User: The target is the CdiI immunity protein domain-containing protein from Mycolicibacterium.

Target sequence: MSEDSVSYAIQQFFGGNFHQDWDLEAENWQSVIDNYAVGKGPSRLHALAQDIDDLRQMHGEDELKVLMPRRAHAAYNPRPITYKEWLGLVADRLRGHAAAIEGGAAH

Starting nanobody, numbered sequentially along the chain: QVQLVESGGGSAQPGGSLRLSCAVSGSLNSSNIMGWFRQAPGKQRELVARIASNGRYTNYADSVKGRFTISRDNGWNTVYLQSNSLKPEDSAVYYCNVVQFSLDSSEPSVYWGQGTQVTVSS

Predicted structure:
């Protein structure tokens, strides 16, 4: 049932930015998000944040422990916090970047 | 507190060039994004270019791609916008911008310069 629940957007994002060598380009997961956000407009950042919220809301932690490395291809392990907690922080940070861009374009 | 001071604005002919600079003083964390926005009269302010703290990830508005180059010097906490092949539609007030997050917060601190005018004659 749940083995096909990981969207293409989730696979692209986590597989591309949290691959096995992610820490050669960033000091921490926050920097990975910040670097990613530089190249994206606010609509894409909001959409990704929503996809991540959907993922973490549809699955329990035991499922995420399998899905994230296996289906989302994330090599990053968020311990000591849970995947569920970490995904919430990622989504919030993406929205923070979107808001900063939107605020800059506002009148 | 973070303070931003733009320089390098002025007048140019079509096809000319200007180099904008923004000196950033105060405490910057290691994860910040510097950038440039611009606002022409009667228009909304728009993103021109952004650059990540490592200097390798950049983004440009479609209207300036291939003509403008953003760069930064982390030794002096300065961001530059090399603006080539200038057109009358590039005339605007250009604002330097810094966005930074702490490791423990999703709410950014956002800082703006006072702006520098770029005028390209028609």
């Amino acid at each position: 049932m749940s083995e096909d629940s990981v969207s293409y957007a989730i696979q692209q994002f986590f597989g591309g930015n949290f691959h096995q060598d992610w820490d050669l380009e960033a000091e921490n997961w926050q920097s990975v998000i910040d670097n990613y956000a530089v190249g994206k407009g606010p609509s894409r950042l909001h959409a990704l944040a929503q996809d991540i919220d959907d993922l973490r809301q549809m699955h329990g932690e035991d499922e995420l422990k399998v899905l994230m490395p296996r289906r989302a291809h994330a090599a990053y392990n968020p311990r000591p916090i849970t995947y569920k907690e970490w995904l919430g922080l990622v989504a919030d940070r993406l929205r923070g970047h979107a808001a900063a861009i939107e605020g800059g374009a506002a009148h | 507190q973070v303070q931003l001071v733009e320089s390098g604005g002025g007048s140019a002919q079509p096809g000319g060039s200007l180099r904008l600079s923004c000196a950033v003083s105060g405490s910057l964390n290691s994860s910040n994004i510097m950038g440039w926005f611009r606002q022409a009269p009667g228009k909304q302010r728009e993103l021109v270019a952004r650059i990540a703290s490592n200097g390798r990830y950049t983004n440009y508005a479609d209207s300036v791609k291939g003509r403008f180059t953003i760069s930064r010097d982390n030794g002096w906490n300065t961001v530059y916008l090399q603006s080539n092949s200038l057109k009358p539609e590039d005339s605007a007030v250009y604002y330097c911008n810094v966005v930074q997050f702490s490791l423990d917060s999703s709410e950014p601190s956002v800082y703006w310069g006072q702006g520098t005018q770029v005028t390209v004659s028609s």

Everything said here about structure and binding comes from computational prediction, not measurement.

What does I33K/I51H do to the starting nanobody, our first reference?

Expert: It is computed to be strongly unfavorable, and no reliable binding pose emerges. In the reference, I33 in CDR1 rests against the target's V38, which I51 in CDR2 only grazes. Putting charged or polar groups beside this hydrophobic residue may be costly, though the two mutations cannot be separated.

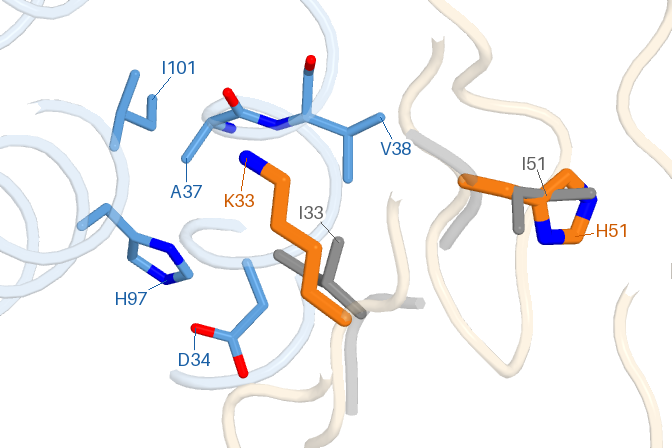
I33K/I51H is overlaid on the reference pose near target D34, V38 and H97, with old side chains gray, new ones orange and target residues blue. Dashes in these pictures mark polar contacts in a single prediction; the text follows the consensus of the predictions, so the two can differ.

User: What about F101L/S105H, both in CDR3?

Expert: This pair is computed to be unfavorable. F101 lies against the target's helical residues R93, G96 and H97. Leucine keeps R93 and H97 and adds a backbone hydrogen bond to R93, but loses G96. Meanwhile, H105 gives up the backbone hydrogen bond that S105 makes to R93. Either loss could matter, and new hydrogen bonds from the binder's S31 and R50 apparently do not compensate.

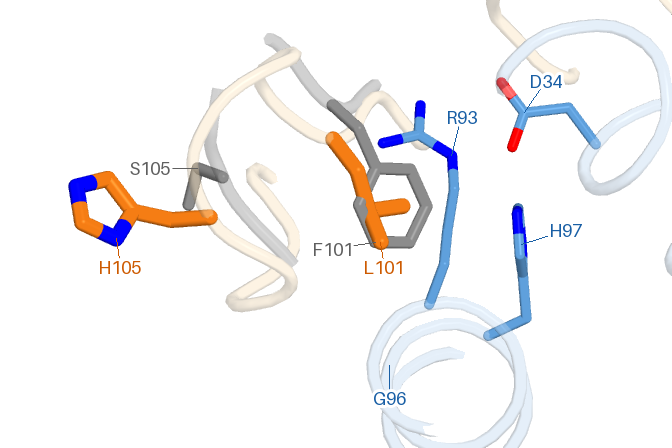
F101L/S105H is shown with target R93, G96 and H97.

User: And F101I alone?

Expert: F101I is computed to be favorable and becomes the reference. Isoleucine keeps the contacts with target R93, G96 and H97 and adds a backbone hydrogen bond to R93. Its compact, branched side chain may let the loop settle closer to the helix. The binder's framework residues Q39 and R45 also gain hydrogen bonds to target H107.

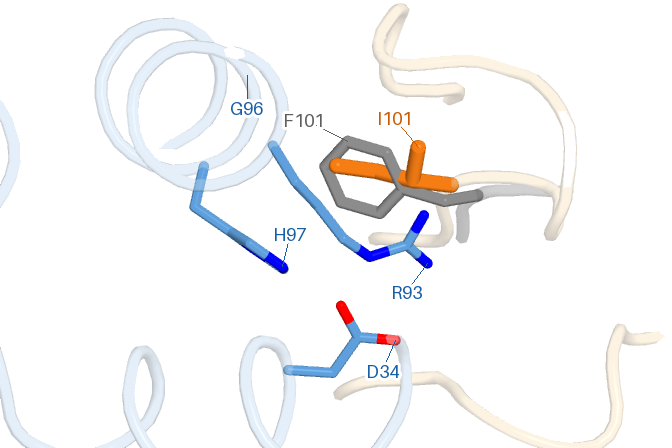
F101I is shown beside target R93, G96 and H97.

User: How does L103P, further along CDR3, compare?

Expert: The computed effect is unfavorable. L103 leans on target Q30 and hydrogen-bonds to it through the backbone, whereas proline only brushes Q30 and R93. Proline lacks a backbone NH and restricts the loop's shape, which may keep it from engaging either residue.

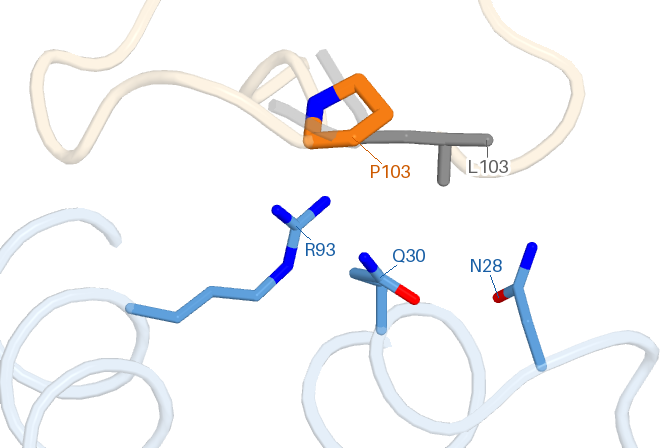
L103P is shown with target N28, Q30 and R93.

User: What happens with R50I/S105Y?

Expert: The mutant is computed to be highly unfavorable, and its placement on the target is uncertain. In the reference, R50 in CDR2 hydrogen-bonds to the backbone of target A37 and V38 and lies against target V38 and I101. Isoleucine has neither that reach nor the polar tip. Tyrosine also adds bulk where S105 makes its backbone bond to R93, so either mutation could be responsible.

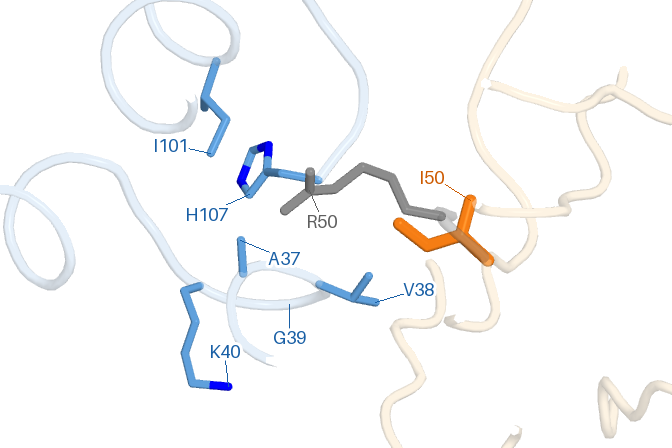
R50I is shown among target A37, V38, K40 and I101.

User: What does S31N in CDR1 do?

Expert: It is computed to be strongly unfavorable, leaving no dependable model of the complex. The binder's S31 hydrogen-bonds to target D34 and touches the target's own S31. Asparagine is also polar, but its longer amide may not fit where the small hydroxyl does.

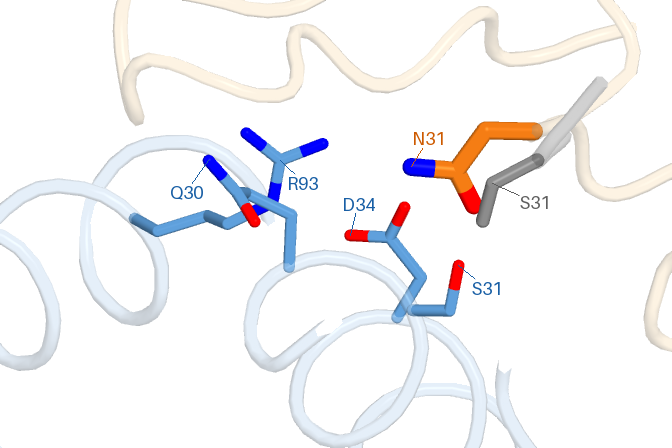
S31N is overlaid on the reference pose near target Q30, S31 and D34.

User: And N59D in CDR2?

Expert: N59D is computed to be roughly neutral, so the reference stays. Aspartate keeps the contacts with target V38 and G39 but, lacking an amide donor, loses the hydrogen bond to the V38 backbone. Framework contacts with target H107 also disappear. Neither interaction seems essential.

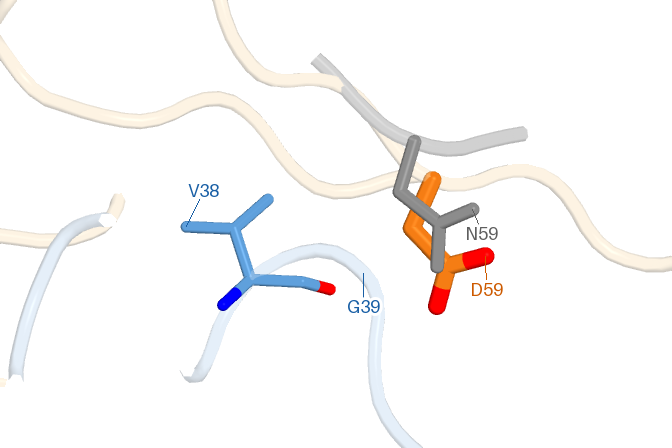
N59D is shown next to target V38 and G39.

User: How does I33F fare?

Expert: By a wide margin, it is computed to be unfavorable, and the nanobody finds no convincing pose. Phenylalanine is hydrophobic like the isoleucine that meets target V38, so hydrophobicity alone is evidently insufficient. Together with the lysine-containing mutant, this suggests a snug site that suits a compact aliphatic side chain.

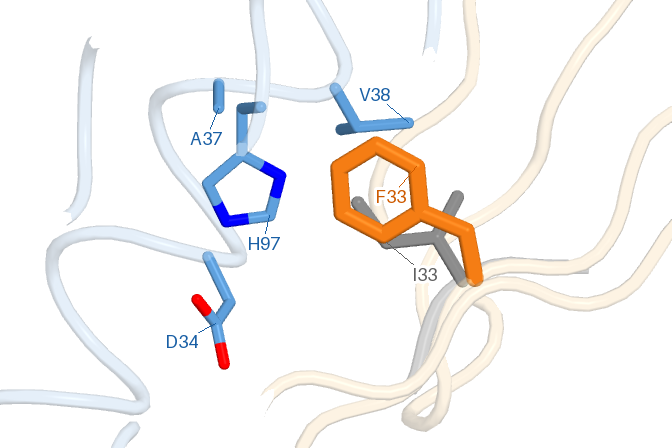
I33F is shown with target D34, A37, V38 and H97.

User: What about S31V/I51L?

Expert: The computed outcome is strongly unfavorable. Valine has no hydroxyl to offer target D34 and makes no consistent contact with the target, while L51 skims V38 much as I51 does. The contacts point toward binder position 31, as does S31N, but an effect of I51L on the nanobody's fold cannot be excluded.

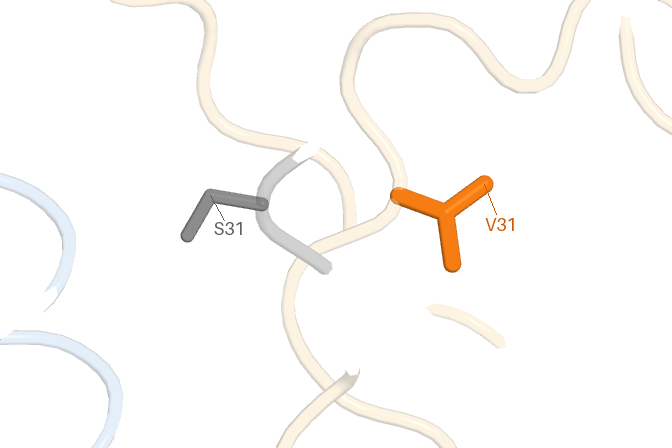
S31V is shown with the reference binder overlaid on the mutant's pose, and no target residue is near enough to be drawn.

User: What does N59H give?

Expert: Its effect is computed to be about neutral, and it is not kept. Like aspartate, histidine stays against target V38 and G39 without the hydrogen bond to the V38 backbone. This position appears to tolerate quite different polar side chains.

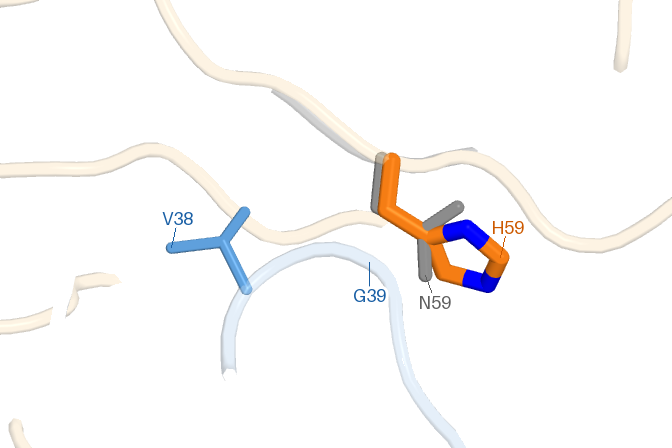
N59H is shown beside target V38 and G39.

User: And P108A, late in CDR3?

Expert: That mutation is computed to be unfavorable. P108 covers target G96 and A100, small residues that leave a shallow patch on the helix. Alanine makes no lasting contact there, and the binder's S106 loses touch with target D92. A methyl group is probably too small to cover the patch.

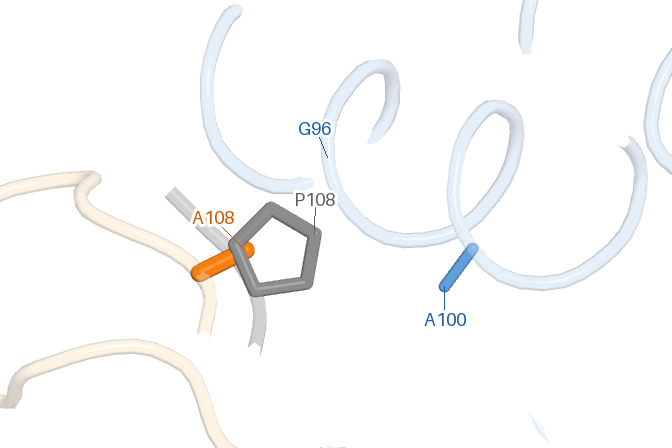
P108A is shown with target G96 and A100.

User: How does Y57N/S106I do?

Expert: Together they are computed to be unfavorable. Y57 in CDR2 hydrogen-bonds to target E25 and rests against N35. Asparagine trades the E25 bond for one to the N35 backbone and touches both N35 and V38. In CDR3, I106 meets target D92 as serine does. A hydrophobic group beside that acid, or a polar one beside V38, could be the cost, but the contacts do not settle it.

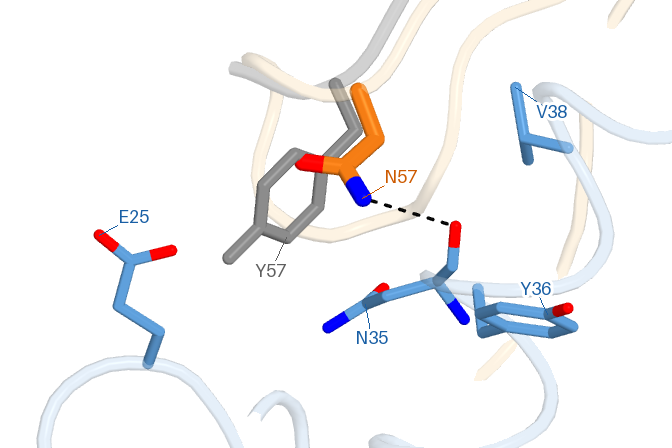
Y57N is shown with target E25, N35 and V38.

User: What about Y57I?

Expert: Y57I is computed to be favorable, and it joins F101I in the reference. Isoleucine gives up the hydrogen bond to target E25 but sits against both N35 and V38. A close nonpolar fit on this helix seems to be worth more than tyrosine's hydrogen bond.

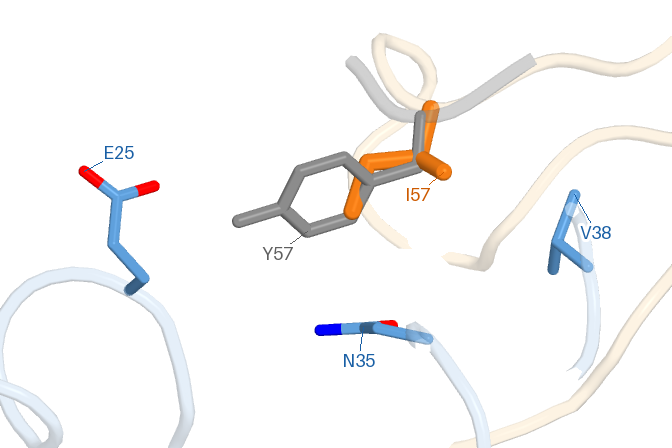
Y57I is shown near target E25, N35 and V38.

User: And I57L?

Expert: This swap is computed to be strongly unfavorable. Leucine keeps the contact with target N35 but loses V38. The two side chains are isomers, so shape is the likely cause: isoleucine branches nearer the backbone, which may place it against V38. That lost contact alone hardly explains so large a drop, however.

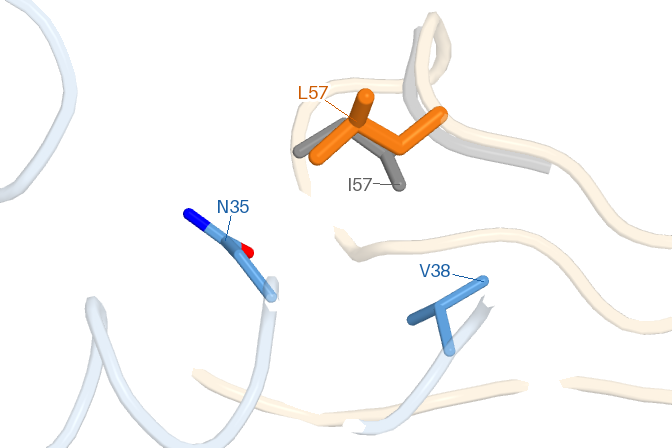
I57L is shown beside target N35 and V38.

User: What happens with L103N/P108L?

Expert: The pair is computed to be favorable, and both mutations enter the reference. N103 still touches target Q30 and exchanges the backbone hydrogen bond there for a hydrogen bond to R93, which suits a polar amide. L108 covers target G96 and A100, as proline does and alanine does not. The binder's S106 and V110 lose their contacts with D92 and A100, respectively. Neither mutation appears alone, so the gain belongs to the pair.

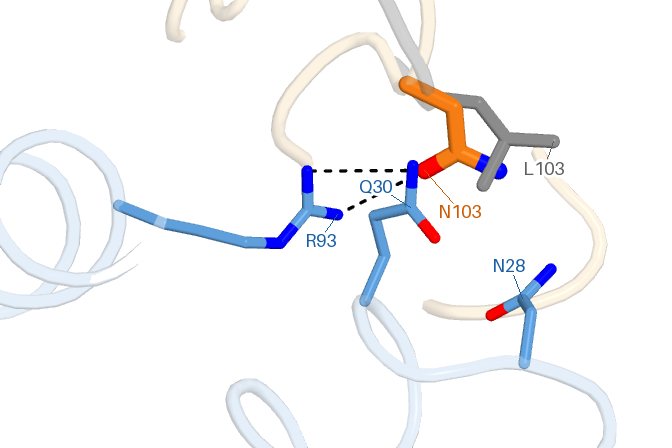
L103N is shown with target N28, Q30 and R93.

User: How does S31N/I101F compare?

Expert: It is computed to be highly unfavorable. N31 hydrogen-bonds to the target's S31 instead of D34. F101 still lies against R93, G96 and H97 but lacks the backbone bond to R93, and the binder's N103 loses both Q30 and R93. This agrees with the earlier single mutants, which favor serine at 31 and isoleucine at 101, although each mutation's share here is unknown.

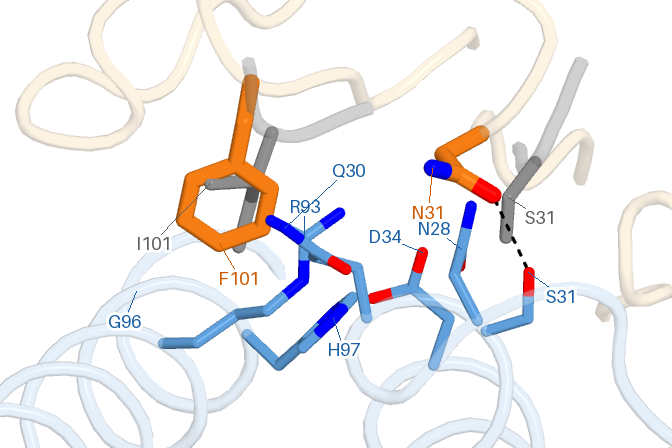
S31N/I101F is shown with target S31, D34, R93, G96 and H97.

User: Which design is best overall?

Expert: The Y57I/F101I/L103N/P108L mutant is computed to be far more favorable than the start, with a confidently predicted interface.

Its sequence is: QVQLVESGGGSAQPGGSLRLSCAVSGSLNSSNIMGWFRQAPGKQRELVARIASNGRITNYADSVKGRFTISRDNGWNTVYLQSNSLKPEDSAVYYCNVVQISNDSSELSVYWGQGTQVTVSS

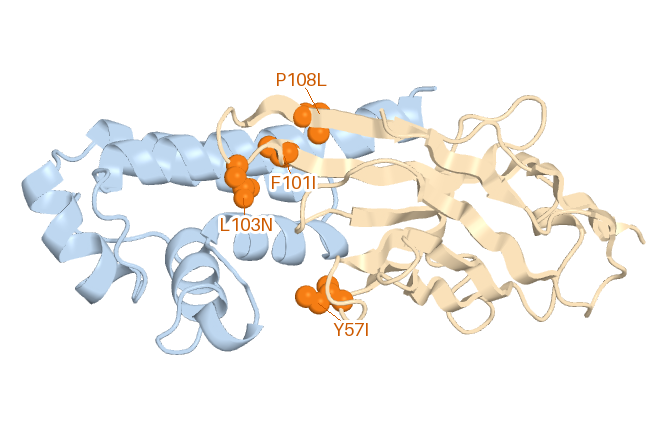
The final complex is shown with the target pale blue, the binder pale orange and the side chains that differ from the start as orange spheres.

User: What does this target want from a binder?

Expert: The predictions favor a close fit to two helical surfaces. On the one bearing target D34, N35 and V38, they favor a small hydroxyl at binder position 31 for D34, and isoleucines at 33 and 57 against V38. The binder's R50 supplies hydrogen bonds to the target backbone there, though it is only changed as part of a pair. Position 59 accepts asparagine, aspartate or histidine.

On the surface running from target R93 to A100, they favor isoleucine at binder position 101, with CDR3 backbone hydrogen bonds to R93. Asparagine at 103, reaching Q30 and R93, is favored together with leucine at 108, covering G96 and A100. The binder's framework residues F37, R45 and W112 meet target G104 further along, but their importance is untested.

The predictions argue against replacing the binder's S31, and against phenylalanine at 33 or 101, leucine at 57, proline at 103 and alanine at 108. Around target V38 especially, side-chain shape appears to matter as much as hydrophobicity.